Researcher: The target is an XRE family transcriptional regulator from Comamonadaceae: MDNLKTRILGMKTEERDQLASSAGTTRGLLNQIAFGGKQIELGLADCFVALLPGLTLDGIPLTERARRQAKVRASAKRRRPAVAEAEQGV

The starting antibody Fv, numbered sequentially along each chain, is: VH: QVQLVESGPGLVQPSQSLSITCTVSGFSLTVYAVHWVRQSPGKGLEWLGVIYAFGDTDYNAAFISRLSITKDNSKSQVFFKMNSLQPNDTAVYYCDRMIFGSDDPDYWGQGTLVTVSA VL: DVLMTQSPLSLPVSLGDQASISCRSSQTLLDPYGGNLLEWYLQKPGQSPKLLIYKGSNREYGVPDRFSGSGSGTDFTLKISRVEAEDLGVYYCFQHVNDKYTFGGGTKLEIK

Computed backbone of the complex, before any changes:
Amino acid sequence: MDNLKTRILGMKTEERDQLASSAGTTRGLLNQIAFGGKQIELGLADCFVALLPGLTLDGIPLTERARRQAKVRASAKRRRPAVAEAEQGV
Amino acid sequence: QVQLVESGPGLVQPSQSLSITCTVSGFSLTVYAVHWVRQSPGKGLEWLGVIYAFGDTDYNAAFISRLSITKDNSKSQVFFKMNSLQPNDTAVYYCDRMIFGSDDPDYWGQGTLVTVSA
Amino acid sequence: DVLMTQSPLSLPVSLGDQASISCRSSQTLLDPYGGNLLEWYLQKPGQSPKLLIYKGSNREYGVPDRFSGSGSGTDFTLKISRVEAEDLGVYYCFQHVNDKYTFGGGTKLEIK
């Protein structure tokens, strides 16, 4: 399965260090994800999606809070806000 | 399906180099590491080296002076080269995708026998 | 480097016997985040090795429950509660702590 855990497991320590630095986190957190089943928040998840080609949020172990936030974000995107139209009408 | 297939020369003369190609399918070399392991009658399984998703390598210290692992991600191929072979290098050589007890299974090639003539 | 020592080298059994195989490492295999980074493999004659146990005690998918792994840190044991003919072959422990990779020397499970 191509997911964040699998991607980290395919990396050497130095590659994990580079990923951690680029995402603004630590190698320790990456090891917690790969070996310890660590779930992460939406902000960090978005960083990994941006840094790892082909990775999506579905492949990231999200916290319950992050899963709810992602669901709300997806729903809001489908319902484009009427606020933008009201501002233009003024 | 995930598959790894080793292709090697079969017979090697002493002091010559060994080249084996591992062709993979069903997964990306940009995601998974590929390990090399050999099996000989005298020593059982020996881990030789690994090439990681981003191209870094690690080698068994006993082989580091004569072993090189490289890959071509676009061709789905991993290349194993070992120099200065001797008769005790006679073994079955495997490439494998080890996940180390995650939800995915480990996959091993069928192995290729390399005989170094005496 | 991490040294891995298996015992016994050869383990003759009768079918239906319990079998016990030991693996000892020169360094702890316990990771603060991931548990024990130790696997057990079985290689049957003419086949590639197959994963049986991961993280010291977890059975791989499809592995019968007569196989059990135990131990932590430096001392690990694989047990087979009732040996069947399909269990014969060579068992290897394997460690992967800190990007280091080492097989044990192997234990041949064979008929008395």

Modeller: All structures and outcomes here are computed predictions, plausible but unverified by measurement.

Researcher: With H: and L: marking the binder's heavy and light chains, and target residues unprefixed, the first step is L:Gly34→Phe. Is predicted binding better, worse or the same?

Modeller: Far worse, so the starting design remains the incumbent. This CDR-L1 glycine only grazes Phe35 and Gly36, and with phenylalanine the complex cannot be modelled reliably. There may be too little room for a ring.

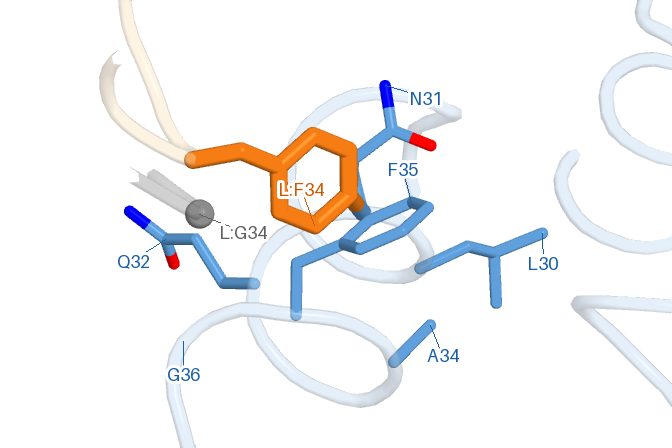
L:Gly34→Phe near Asn31, Phe35 and Gly36, with the old side chain gray, the new one orange and target residues blue. Dashes in these pictures mark polar contacts in a single prediction; only those that persist from model to model count as bonds in the text.

Researcher: How does H:Asp56→Asn fare against the incumbent?

Modeller: It fares far better in the prediction and is carried forward. In CDR-H2, the aspartate rests against Lys12 and hydrogen-bonds through its backbone to Glu15, putting like charges close together. Asparagine packs against both residues and hydrogen-bonds to Glu15, while L:Asp99 gains contact with Thr13. Removing the repulsion while keeping the side chain's shape probably explains the gain.

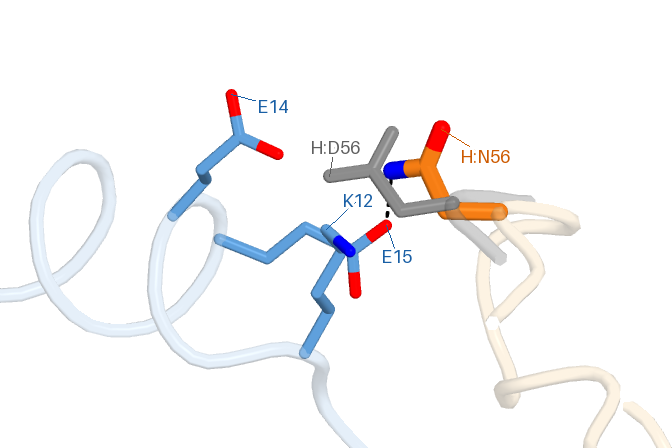
H:Asp56→Asn beside the target's Lys12, Glu14 and Glu15.

Researcher: Up, down or flat: where does H:Asp104→Ile send predicted binding?

Modeller: Sharply down, and the edit is dropped. The CDR-H3 aspartate touches Met1 and hydrogen-bonds to its backbone. The variant has no dependable placement on the target, perhaps because a hydrocarbon side chain cannot supply that bond.

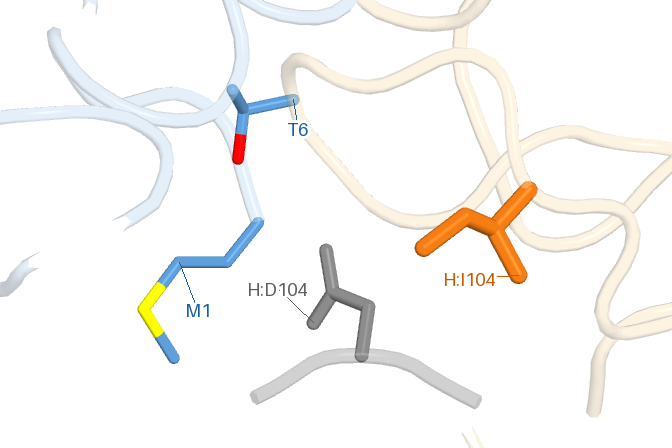
H:Asp104→Ile laid onto the earlier design's pose, with Met1 and Thr6.

Researcher: Were the binder to carry H:Phe54→Gly, how would it fare?

Modeller: Likely on par with the incumbent, which stays. The CDR-H2 ring lies against Met11 and Glu15, whereas glycine hardly reaches Glu15. The contacts do not explain why losing that packing costs so little.

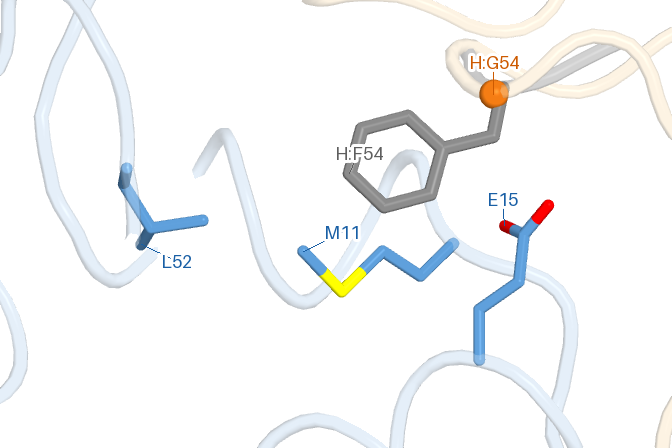
H:Phe54→Gly with the target's Met11, Glu15 and Leu52.

Researcher: Would you expect L:Asp99→Glu to improve, impair or maintain binding?

Modeller: It is predicted to improve binding, and this variant becomes the incumbent. The CDR-L3 aspartate contacts Lys12 and Thr13, hydrogen-bonding to the latter's backbone and side chain. Glutamate keeps all that and adds a salt bridge to Lys12, plausibly through its longer reach, although it sits near the like-charged Glu14.

Elsewhere, the backbones of H:Phe54, H:Gly55 and H:Asn56 now bond to Glu15, replacing the earlier H:Asn56 hydrogen bond, and L:Tyr33 loses contact with Gly28. The benefit may therefore extend beyond the edited site.

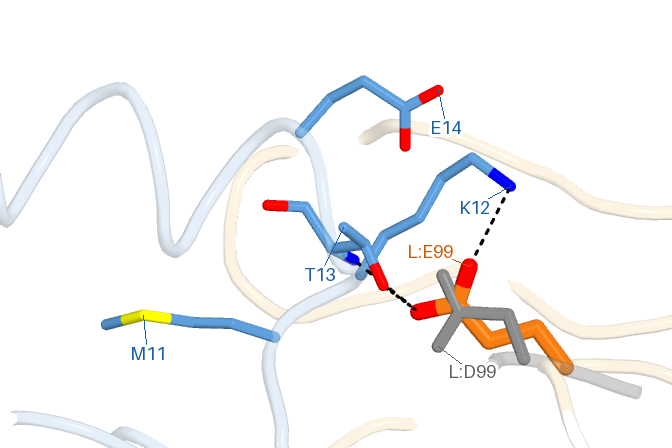
L:Asp99→Glu alongside Lys12, Thr13 and Glu14.

Researcher: Is H:Asp104→Val better, worse or the same as the incumbent?

Modeller: Far worse by prediction, so aspartate stays. Valine's side chain cannot reproduce the hydrogen bond to the Met1 backbone, and no trustworthy complex emerges. Together with isoleucine, it suggests that branched, nonpolar residues suit this site poorly.

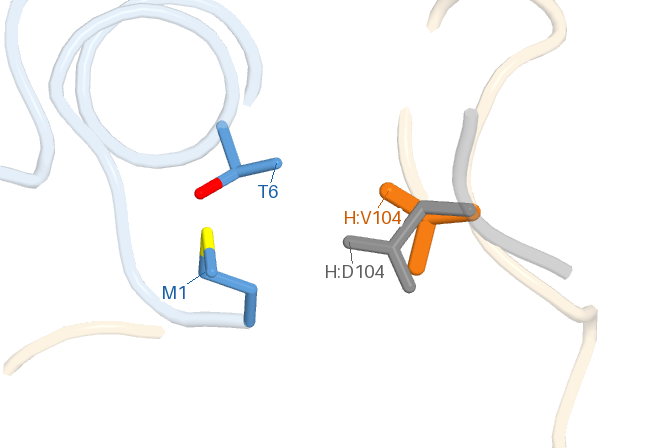
H:Asp104→Val near the target's Met1 and Thr6.

Researcher: How does H:Tyr52→His fare?

Modeller: It is predicted to fare much worse and is set aside. The CDR-H2 tyrosine lies against Met11 and Lys12, but with histidine the binder's position becomes uncertain. The smaller, more polar ring may cover the methionine and the lysine's hydrocarbon stem less well.

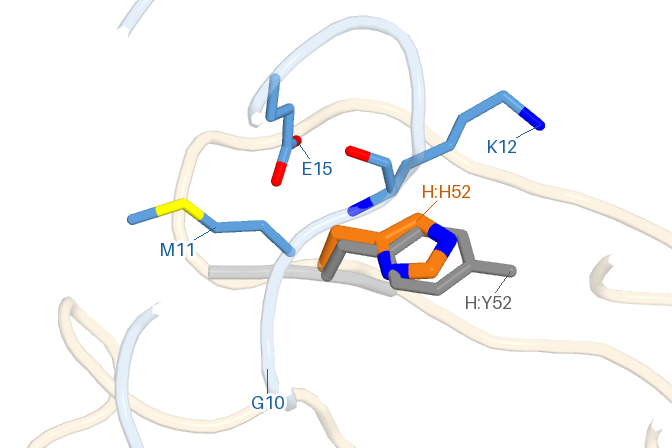
H:Tyr52→His laid onto the earlier design's pose, with Gly10, Met11, Lys12 and Glu15.

Researcher: Does H:Asn56→Gln leave predicted binding up, down or flat?

Modeller: Flat, so asparagine is retained. Glutamine preserves the packing against Lys12 and Glu15 and the backbone hydrogen bond to Glu15. A new bond from the H:Gly101 backbone to Lys5 brings no evident advantage. Either neutral amide serves, which fits the idea that aspartate's charge is the liability here.

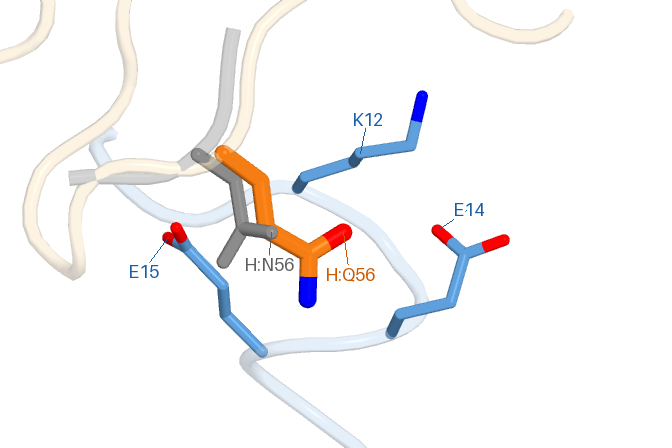
H:Asn56→Gln with Lys12, Glu14 and Glu15.

Researcher: If the next step brings L:Glu99→Gln, how does the binder compare?

Modeller: Likely far worse than the incumbent, which keeps glutamate. Glutamine still touches Lys12 and hydrogen-bonds to Thr13, but the salt bridge disappears, as do the backbone bonds from H:Phe54, H:Gly55 and H:Asn56 to Glu15.

There are gains too: glutamine bonds to the Met11 backbone, H:Asn56 recovers its earlier bond to Glu15, H:Tyr52 meets Gly10 and L:Leu37 meets Phe35. They apparently do not compensate, suggesting that negative charge near Lys12, the CDR-H2 arrangement, or both matter more.

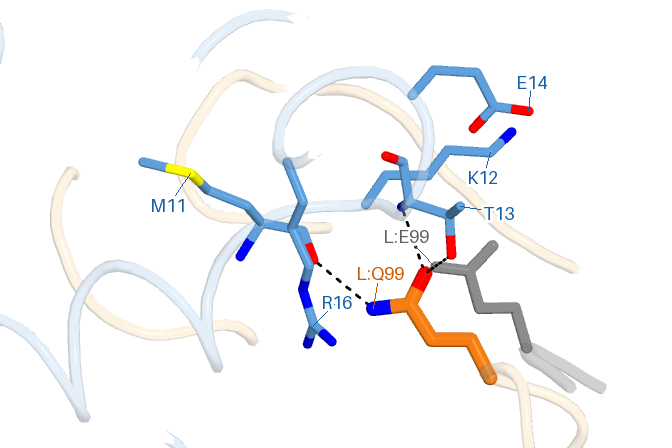
L:Glu99→Gln beside Met11, Lys12, Thr13 and Glu14.

Researcher: Estimate whether L:Tyr33→Glu improves, impairs or maintains binding.

Modeller: It is expected to maintain binding, and the incumbent is unchanged. The CDR-L1 tyrosine leans on Asn31 and Phe35. Glutamate contacts both and adds a hydrogen bond to Asn31, so an aromatic ring seems unnecessary here.

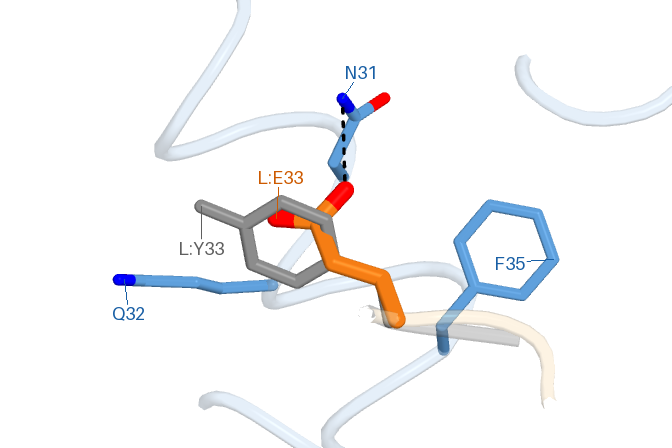
L:Tyr33→Glu with the target's Asn31, Gln32 and Phe35.

Researcher: Is the H:Ala33→Glu variant better, worse or the same for binding?

Modeller: Far worse, according to the prediction, so alanine stays. This CDR-H1 residue just brushes Gly10, and the variant yields no convincing bound arrangement. A long, charged side chain may be hard to fit or hydrate so near the target's backbone.

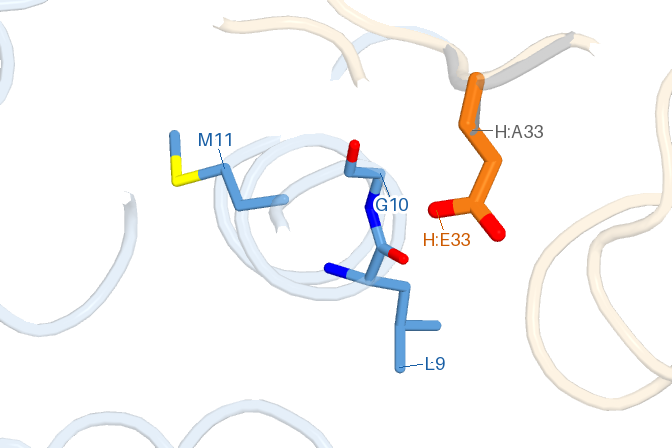
H:Ala33→Glu laid onto the earlier design's pose, with Leu9, Gly10 and Met11.

Researcher: How does H:Ala53→Val fare by comparison with the incumbent?

Modeller: It fares better in the model and takes over as incumbent. The CDR-H2 alanine makes a backbone-to-backbone hydrogen bond with Gly10. Valine keeps it, packs against Gly10 and Met11, and bonds through its backbone to Glu15. A little extra hydrophobic bulk probably seats the loop more snugly.

Nearby, H:Val31 gains contact with Thr6, H:Ala33 settles against Gly10, and the H:Thr57 backbone bonds to Lys12. The L:Glu99 salt bridge is lost, so that particular pairing appears dispensable.

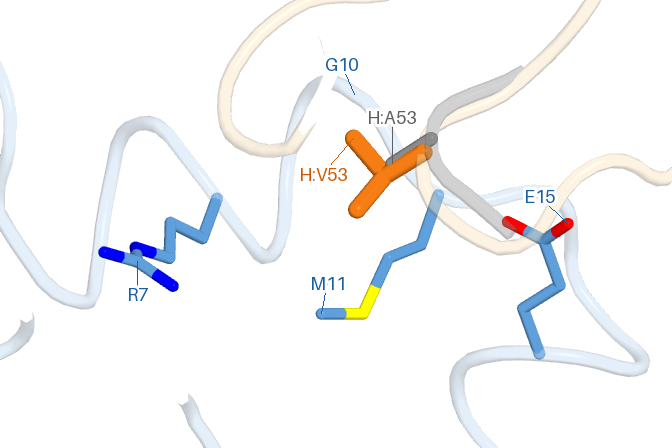
H:Ala53→Val among Arg7, Gly10, Met11 and Glu15.

Researcher: Up, down or flat for predicted binding with L:Tyr33→Met?

Modeller: Flat, and tyrosine remains. Methionine keeps the Phe35 contact and trades Asn31 for Gln32, while the H:Thr57 backbone bond to Lys12 drops out. Aromatic, acidic and flexible nonpolar side chains all reach Phe35 from here, which suggests a permissive position.

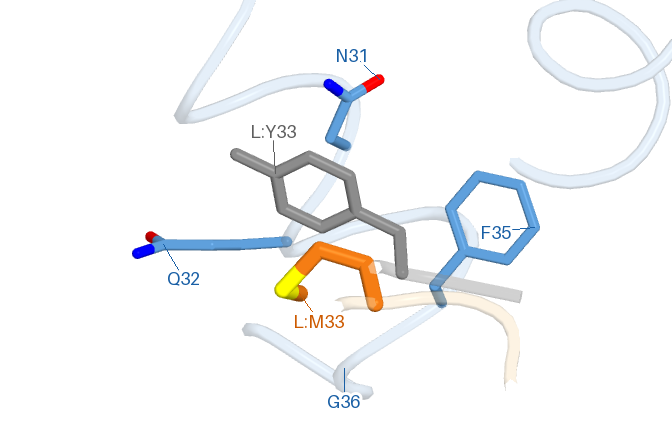
L:Tyr33→Met near Asn31, Gln32, Phe35 and Gly36.

Researcher: Were the binder to carry H:Phe54→Lys, how would it do?

Modeller: Likely much worse than the incumbent, so the edit is not kept. Phenylalanine now nestles against Met11, Glu15, Gln18 and Leu52, with its backbone bonded to Glu15. The lysine variant cannot be placed with confidence. A charge beside Met11 and Leu52 may cost more than any attraction to Glu15 repays.

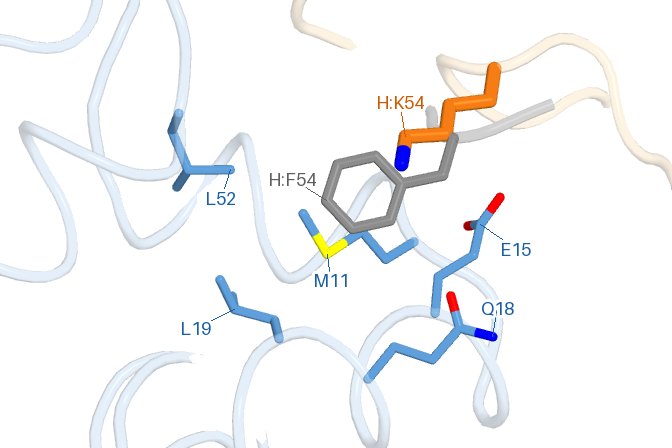
H:Phe54→Lys with Met11, Glu15, Gln18, Leu19 and Leu52.

Researcher: Does H:Phe54→His improve, impair or maintain binding?

Modeller: It is predicted to impair binding severely, and phenylalanine stays. No reliable complex shows whether histidine could cover the same patch around Met11 and Leu52. Since glycine is tolerated, introducing a polar side chain may be more harmful than losing the ring, although the glycine result comes from an earlier incumbent.

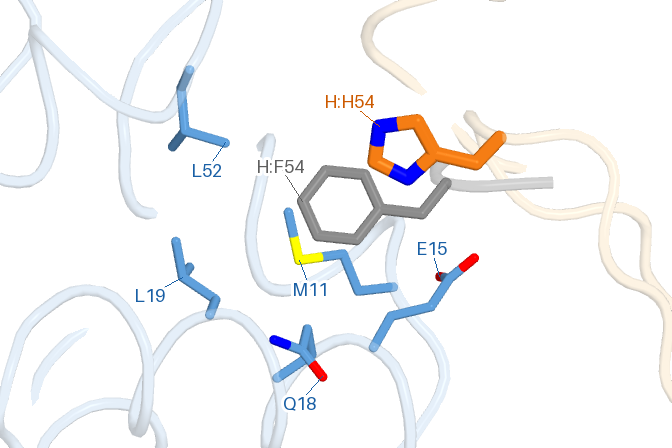
H:Phe54→His beside Met11, Glu15, Gln18, Leu19 and Leu52.

Researcher: Which design comes out best overall?

Modeller: The one carrying H:Asp56→Asn, L:Asp99→Glu and H:Ala53→Val. It is predicted to bind far better than the start, with a confidently modelled interface. Its sequence is: VH: QVQLVESGPGLVQPSQSLSITCTVSGFSLTVYAVHWVRQSPGKGLEWLGVIYVFGNTDYNAAFISRLSITKDNSKSQVFFKMNSLQPNDTAVYYCDRMIFGSDDPDYWGQGTLVTVSA VL: DVLMTQSPLSLPVSLGDQASISCRSSQTLLDPYGGNLLEWYLQKPGQSPKLLIYKGSNREYGVPDRFSGSGSGTDFTLKISRVEAEDLGVYYCFQHVNEKYTFGGGTKLEIK

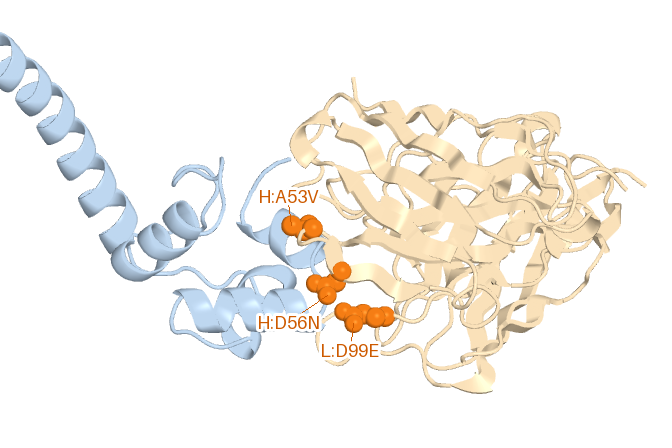
The whole final complex, with the target pale blue, the binder pale orange and the side chains that differ from the start as orange spheres.

Researcher: What does this target want from a binder?

Modeller: The predictions favor a CDR-H2 fitted closely to Gly10, Met11, Lys12 and Glu15. That means aromatic packing from H:Tyr52, modest hydrophobic bulk at H:Val53 and a neutral amide at H:Asn56, with the loop's backbone bonding to Gly10 and Glu15. H:Phe54 suits its partly nonpolar patch, though the ring may not be essential.

They also favor an acid at L:Glu99 beside Lys12 and Thr13, with glutamate ahead of aspartate, and H:Asp104 to bond with the Met1 backbone. The H:Asp58 salt bridge to Lys12 and the contacts of H:Val31, H:Tyr32 and H:Ile99 with the target's N-terminal stretch round out the interface, but no edit tests them. L:Tyr33 tolerates varied chemistry.

The predictions argue against an acid replacing H:Asn56, glutamine replacing L:Glu99, branched hydrophobics at H:Asp104, histidine at H:Tyr52, and lysine or histidine at H:Phe54. They favor keeping H:Ala33 and L:Gly34 small, though each of those preferences rests on a single edit.